The target, a GNAT family acetyltransferase from Sedimentitalea (possibly one domain of it): MTLTLRAYVPADCAACWALFHRAVQIGARDHYDQAQRDAWSPAPPEPTPERCQRLEQAHTLVACIQDAIAGFMTLETDGHLDMAFVAPEQMRRGIATALHGGLLDIARDHGLTHLTADASLLAQPFLTRRGWRVIGRETVRRNGIALPRFRMDLTLETTP

The starting design, an 82-residue minibinder: GIYISDKRAREFFAAAEKVLSPDQMKQVREPFAKLDAKRNPDGRLSIAAVYNFQKGVHKVVANSPEKSAKIGKILEKYILEQ

Computed backbone of the complex, before any changes:
Amino acid sequence: MTLTLRAYVPADCAACWALFHRAVQIGARDHYDQAQRDAWSPAPPEPTPERCQRLEQAHTLVACIQDAIAGFMTLETDGHLDMAFVAPEQMRRGIATALHGGLLDIARDHGLTHLTADASLLAQPFLTRRGWRVIGRETVRRNGIALPRFRMDLTLETTP
Amino acid sequence: GIYISDKRAREFFAAAEKVLSPDQMKQVREPFAKLDAKRNPDGRLSIAAVYNFQKGVHKVVANSPEKSAKIGKILEKYILEQ
């Protein structure tokens, strides 16, 4: 199967948010219990103008396998990694690694030298393997449900 | 990195001409020439360079969902697929 990376386009909005929901409900099941996953994403998010704009106004890279979106990552223009999701049925196929590498390339092209993230329990080990470091811990609350997360950062080196 | 052969580039433009107006084609050829000029010594292009090109092409057709969808498929077939 051929993996391609491409820029997000507005027509991807619904598929990205549907993928987000599946990644939370299925992909994160070993890290967050059902109440936590429901608090994070209770239903497939509607692709409202606000949700689509969140993806459009950032650097959003999409990974596709056979014309189906298999994952996406969103880097805000200030260097904050906002979203990073892979379809649960496509996990462990190097998709997250490819997306991350592509986003770092984009970040360097835009002169960013320092990236940040608020990583889920699922994302933290992946980002650590990619050279990010944990700089703090925090808990966010949704409907009274605690969702533990890690603040992380990455310093980018100039590539020749 | 991404490799785009001269043959693939010609096929891309031939397919794009069936979707885009002559003025839109001019607006796509100029960004492509800039992309082509950014090849690494091994002939490959960075993900960032191709990403910027894709954003530029989609900007040309931003007011037409139909053209955006058609151009997206053409980009995938001739530019992104290895």

The binder meets the target mainly through its third helix. Binder residues I47, A48 and N52 face a target helix carrying G102, D105, I106 and D109. Binder Y51 reaches from target I106 to the strand residues A7 and H59, while binder Q54, K55, H58 and, from helix 4, L80 lie along target R6, A7 and V9. All structures and binding effects here are computed, not measured, and may be mistaken. Each mutant is made from the best design so far, called the parent, and compared with it.

What is the call on binder substitution A48K: keep, cut, or indifferent?

Prediction: Cut; modelled binding worsens greatly. A48 sits against target D105, I106 and D109, and its backbone hydrogen-bonds to D105. Lysine might seem suited to two aspartates, but the mutant has no reliable placement on the target. There is probably too little room for a long side chain.

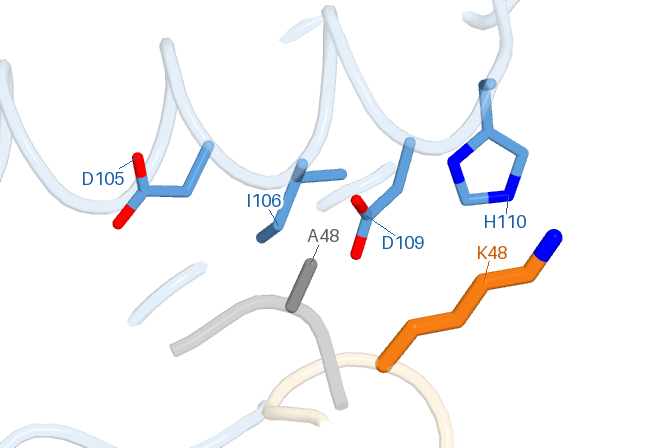
A48K beside target D105, I106, D109 and H110, with the old side chain gray, the new one orange and target residues blue. These views use one predicted model apiece and draw its polar contacts as dashes; some don't hold up in repeat predictions, and the text doesn't count them.

How is binding affected by Q54R together with E81S?

Prediction: Very negatively. Binder Q54 lies against target R6 and A7 and hydrogen-bonds to the A7 backbone, whereas binder E81, in a loop, only grazes target T4. The mutant finds no convincing fit. An arginine next to target R6 could be repelled, though the two substitutions are not tested separately.

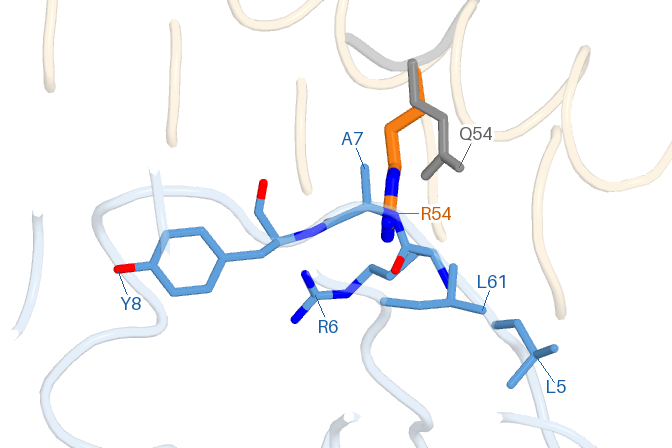
Q54R, laid onto the parent's pose, near target L5, R6, A7, Y8 and L61.

Can the I47N mutant out-bind the parent?

Prediction: No, it is expected to fall far short. Binder I47 rests on target G102 and D105, with a backbone hydrogen bond to D105. With asparagine, the binder's position becomes uncertain. Glycine leaves an open patch on a helix, which a branched hydrophobic side chain plausibly covers better than a polar amide.

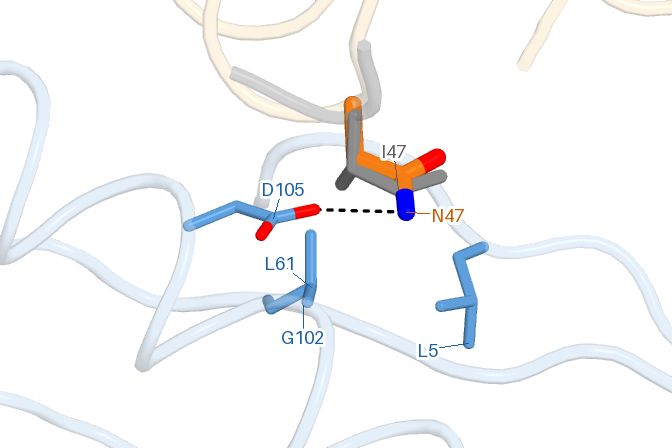
I47N with target L5, L61, G102 and D105.

What is the net effect on binding when the parent takes L45V?

Prediction: A net gain in computed binding. This binder position lies in the loop before helix 3, and neither leucine nor the smaller valine touches the target steadily. Elsewhere, K38 in binder helix 2 gains a salt bridge to target D109, so the benefit may come indirectly from how the loop settles. L45V is carried forward.

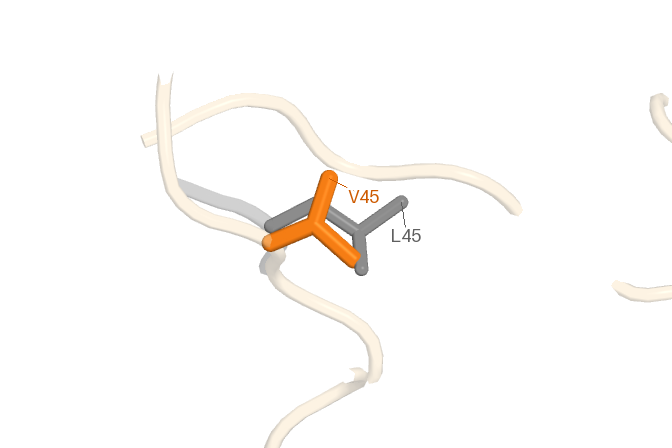
L45V, with no target residue close enough to be drawn.

Can I make Y51H and K55F together without losing binding?

Prediction: No, binding is expected to drop sharply. Binder Y51 touches target A7, H59 and I106, and binder K55 also meets A7. The mutant cannot be placed with confidence. Histidine may cover less of this surface than tyrosine, or phenylalanine may fit poorly beside it; either could be responsible.

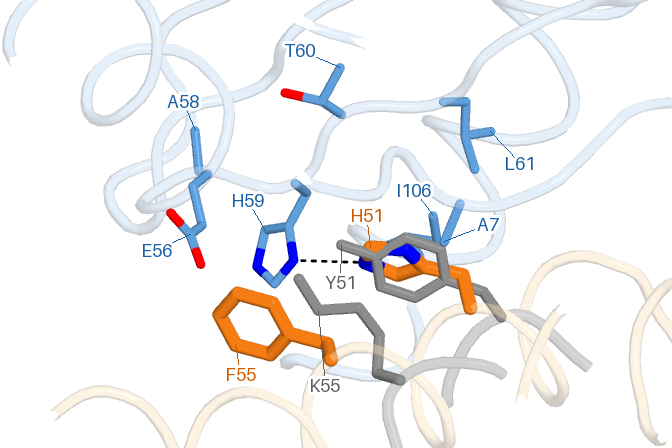
Y51H and K55F among target residues including A7, E56, H59 and I106.

Is I47N tolerated without loss of affinity now that the parent carries V45?

Prediction: No, much of the predicted affinity is lost. Binder N47 touches and hydrogen-bonds to target D105, but the contact with target G102 disappears. So do the backbone hydrogen bonds from binder positions 47 and 48 to D105, and a bond this parent makes between its E76 and target T4. The new polar contact appears to be poor compensation.

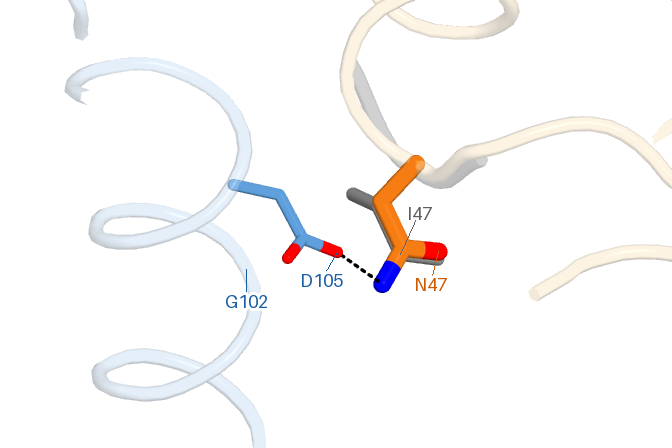
I47N next to target G102 and D105.

Keep, cut, or indifferent: where does L80T land?

Prediction: Cut; modelled binding worsens. Binder L80 leans on target R6, while the shorter threonine only brushes target T4 and L5. Binder E81 gains contact with L5, but binder Q54 no longer nestles against target A7, and the E76 bond to T4 goes. Leucine's nonpolar reach probably helps seat this edge of the interface.

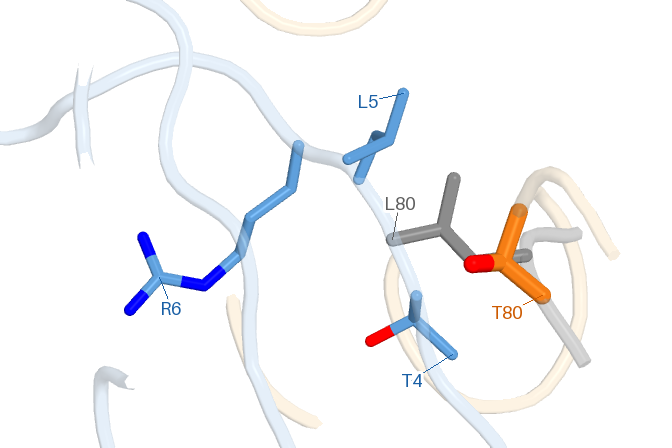
L80T alongside target T4, L5 and R6.

What does A48I do to binding?

Prediction: It lowers computed binding severely. Alanine's close fit against target D105, I106 and D109 gives way to an uncertain complex. Isoleucine is uncharged yet fares like lysine, which points to bulk as the shared problem.

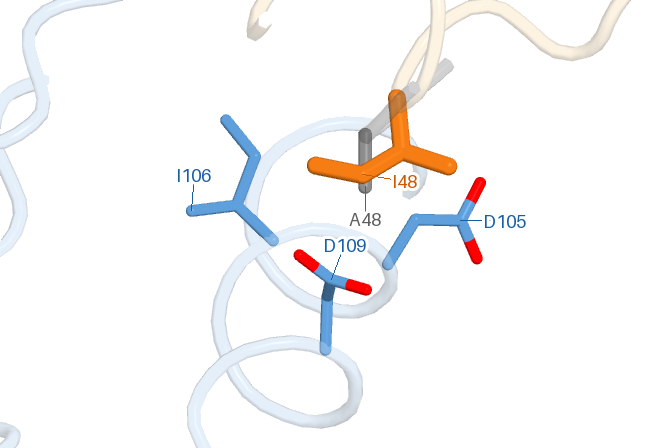
A48I facing target D105, I106 and D109.

Can a mutant with A48H and Y51L out-bind the parent?

Prediction: No, it falls well short in modelled binding and has no dependable pose. Both original binder residues touch target I106. Histidine may crowd the target helix, and leucine may fail to span the distance to target A7 and H59, but this pair cannot apportion the loss.

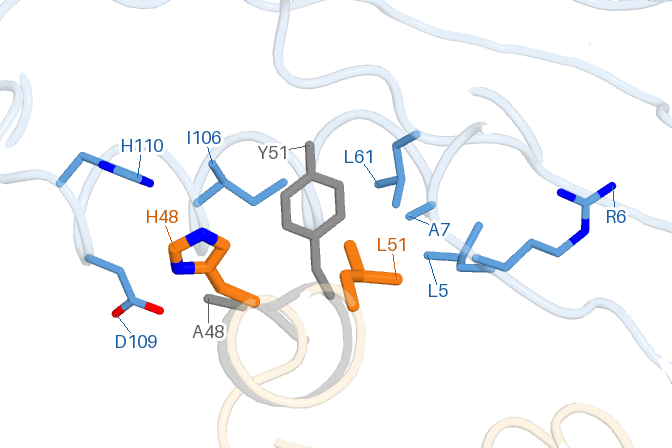
A48H and Y51L with target residues including A7, L61, I106 and D109.

What is the net effect of Y51L alone?

Prediction: A large net loss in computed binding. Even with A48 intact, the binder has no clear placement. Leucine is hydrophobic but lacks tyrosine's length, flat ring and hydroxyl, so hydrophobicity alone seems insufficient to link target A7, H59 and I106.

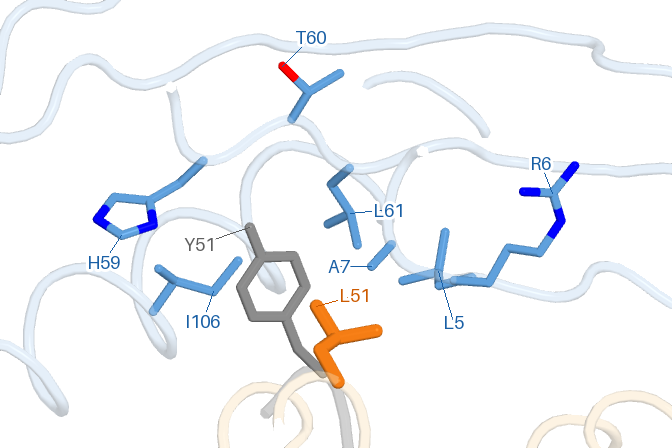
Y51L amid target residues including A7, H59, L61 and I106.

Can I order Q54E without worrying about losing binding?

Prediction: Yes, binding is expected to improve. Binder E54 keeps the contacts with target R6 and A7 and the hydrogen bond to the A7 backbone. Its negative charge plausibly complements R6, although no salt bridge appears. Binder L80 gains contact with target T4, while binder I47 loses its packing against target D105 and binder E76 its bond to T4. Q54E joins L45V in the parent.

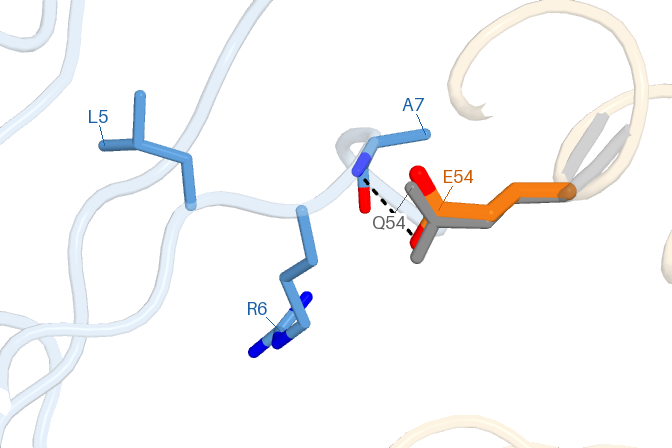
Q54E beside target L5, R6 and A7.

Are N52H and H58E tolerated together without loss of affinity?

Prediction: No, predicted affinity falls steeply. Binder N52 hydrogen-bonds to target D109, and binder H58 rests against target V9. The mutant settles into no reliable arrangement. A ring at 52 could spoil the hydrogen bond, and a carboxylate at 58 is an unlikely partner for valine, but their separate effects are unknown.

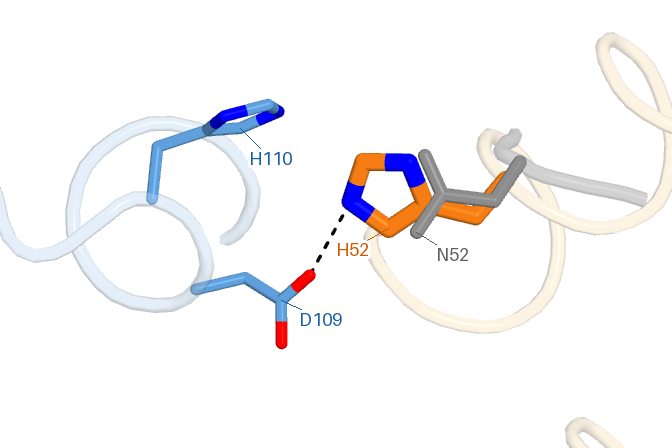
N52H near target D109 and H110.

What is the call on A48K in the parent carrying V45 and E54?

Prediction: Cut; modelled binding is again far worse. The parent still holds A48 against target D105, I106 and D109, and lysine again leaves the pose unresolved. Gains elsewhere apparently make no extra room here.

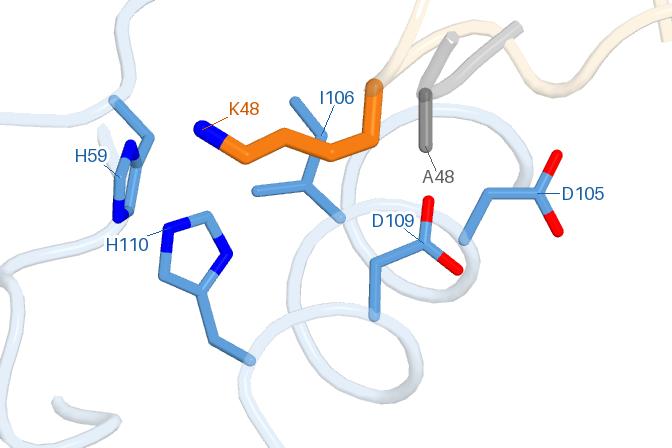
A48K with target H59, D105, I106, D109 and H110.

How is binding affected by R44Y plus G56A?

Prediction: Negatively. Neither binder position, 44 in a loop or 56 in helix 3, holds a lasting target contact before or after. Binder I47 even regains its packing against target D105, so the contacts do not explain the predicted loss.

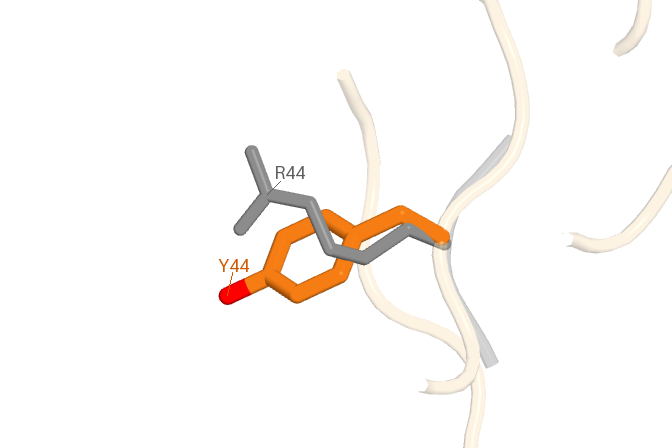
R44Y, with no target residue near enough to be shown.

Can the mutant with N40R and E76Q out-bind the parent?

Prediction: Yes, it is expected to. E76, in binder helix 4, sits near the similarly charged target D67. Neutral Q76 removes that pairing, touches target T4 and hydrogen-bonds to it. Binder loop position 40 has no steady target contact with either residue. The contacts suggest Q76 as the cause, but a contribution from R40 cannot be excluded. Both are carried forward.

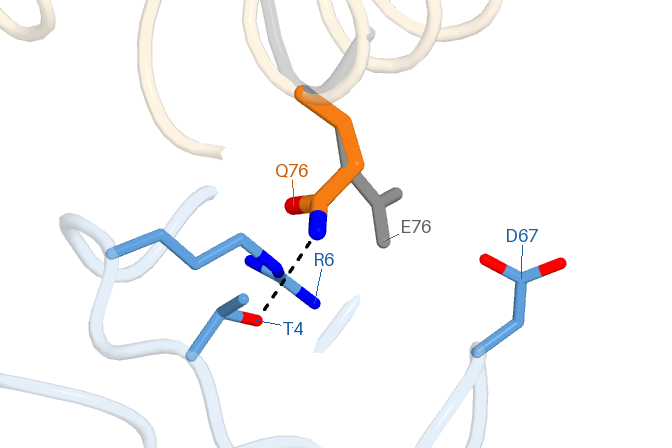
E76Q with target T4, R6 and D67.

What is the net effect of giving the parent K38R and Y51F?

Prediction: A large net loss in modelled binding. Binder K38 forms the salt bridge to target D109, and binder Y51 meets target A7, H59 and I106. Both substitutions are conservative, yet no trustworthy pose emerges. The tyrosine hydroxyl may matter, or arginine's broader tip may fit badly.

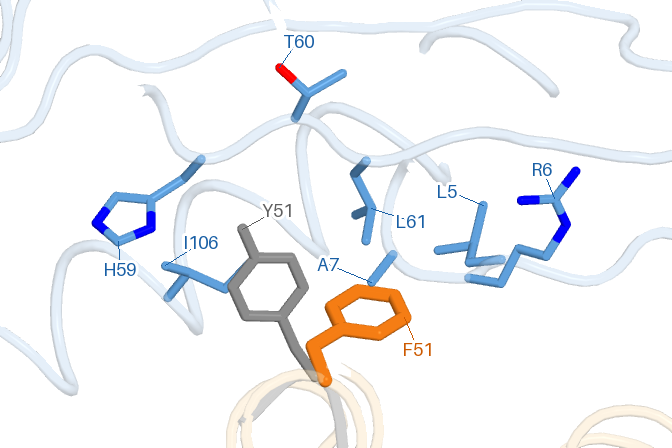
Y51F, laid onto the parent's pose, near target residues including A7, H59 and I106.

Can I combine I47N and A48R without losing binding?

Prediction: No, a severe drop is expected. The parent's contacts with target G102, D105, I106 and D109 give way to an undefined fit. This agrees with the earlier mutants, in which asparagine at 47 and larger residues at 48 each fare badly alone.

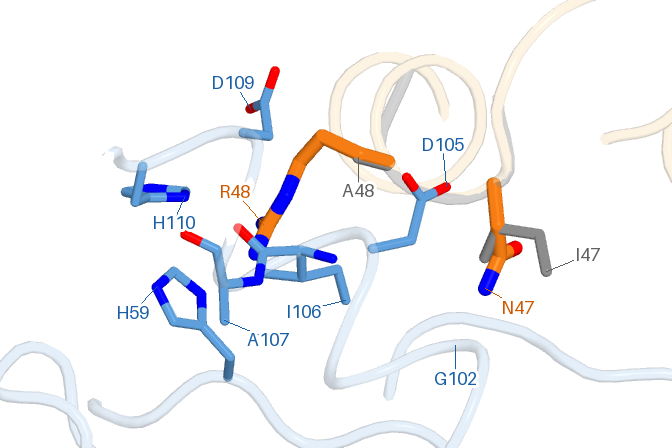
I47N and A48R, laid onto the parent's pose, by target residues including G102, D105, I106 and D109.

Is the reversion E54Q tolerated without loss of affinity?

Prediction: No, predicted affinity is lost. Binder Q54 still touches target R6 and A7 but lacks the hydrogen bond to the A7 backbone. Glutamine makes that bond in the starting design, so the more consistent explanation for glutamate's advantage in both comparisons is probably its charge near R6. E54 stays.

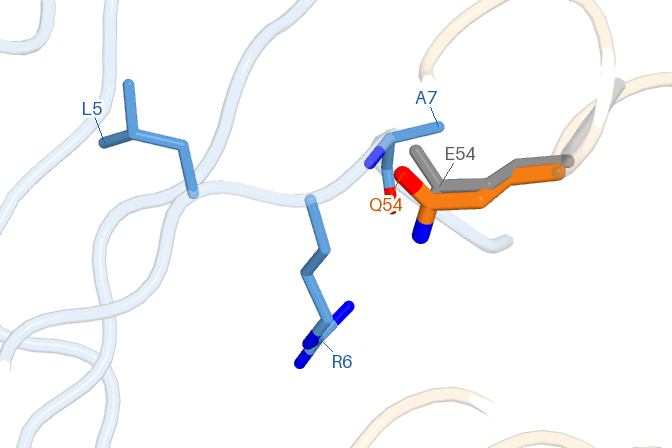
E54Q next to target L5, R6 and A7.

The best design overall carries N40R, L45V, Q54E and E76Q. It is predicted to bind far better than the start, and its interface is modelled with confidence.

Its sequence: GIYISDKRAREFFAAAEKVLSPDQMKQVREPFAKLDAKRRPDGRVSIAAVYNFEKGVHKVVANSPEKSAKIGKILQKYILEQ

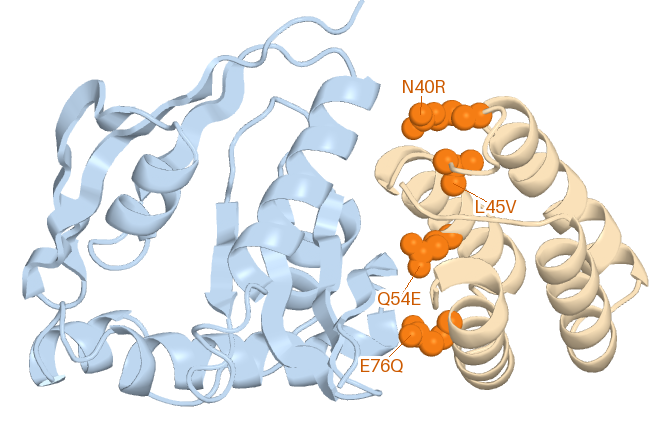
The whole final complex, with the target pale blue, the binder pale orange and the side chains that differ from the start as orange spheres.

What does this target want from a binder?

Against the target helix, the predictions favor a close fit: hydrophobic I47 over target G102, small A48 against target D105, I106 and D109, and backbone hydrogen bonds from both to D105. Target D109 also takes a hydrogen bond from binder N52 and a salt bridge from binder K38. In the middle, tyrosine is favored at binder position 51, joining target I106 to A7 and H59.

Along the target's strand, the predictions favor glutamate at binder position 54, near R6, and leucine over threonine at 80. Binder K55 and H58 cover target A7 and V9, though neither is varied alone. Neutral glutamine at 76 appears to suit target T4 and D67, with the caveat that it arrives together with R40. Away from direct contact, valine is preferred to leucine at binder position 45.

The predictions argue against bulk at 48, asparagine at 47 and leucine at 51. They also counsel caution over other replacements of Y51, arginine at 54 and changes to K38, N52, K55 or H58, although that evidence comes only from paired substitutions.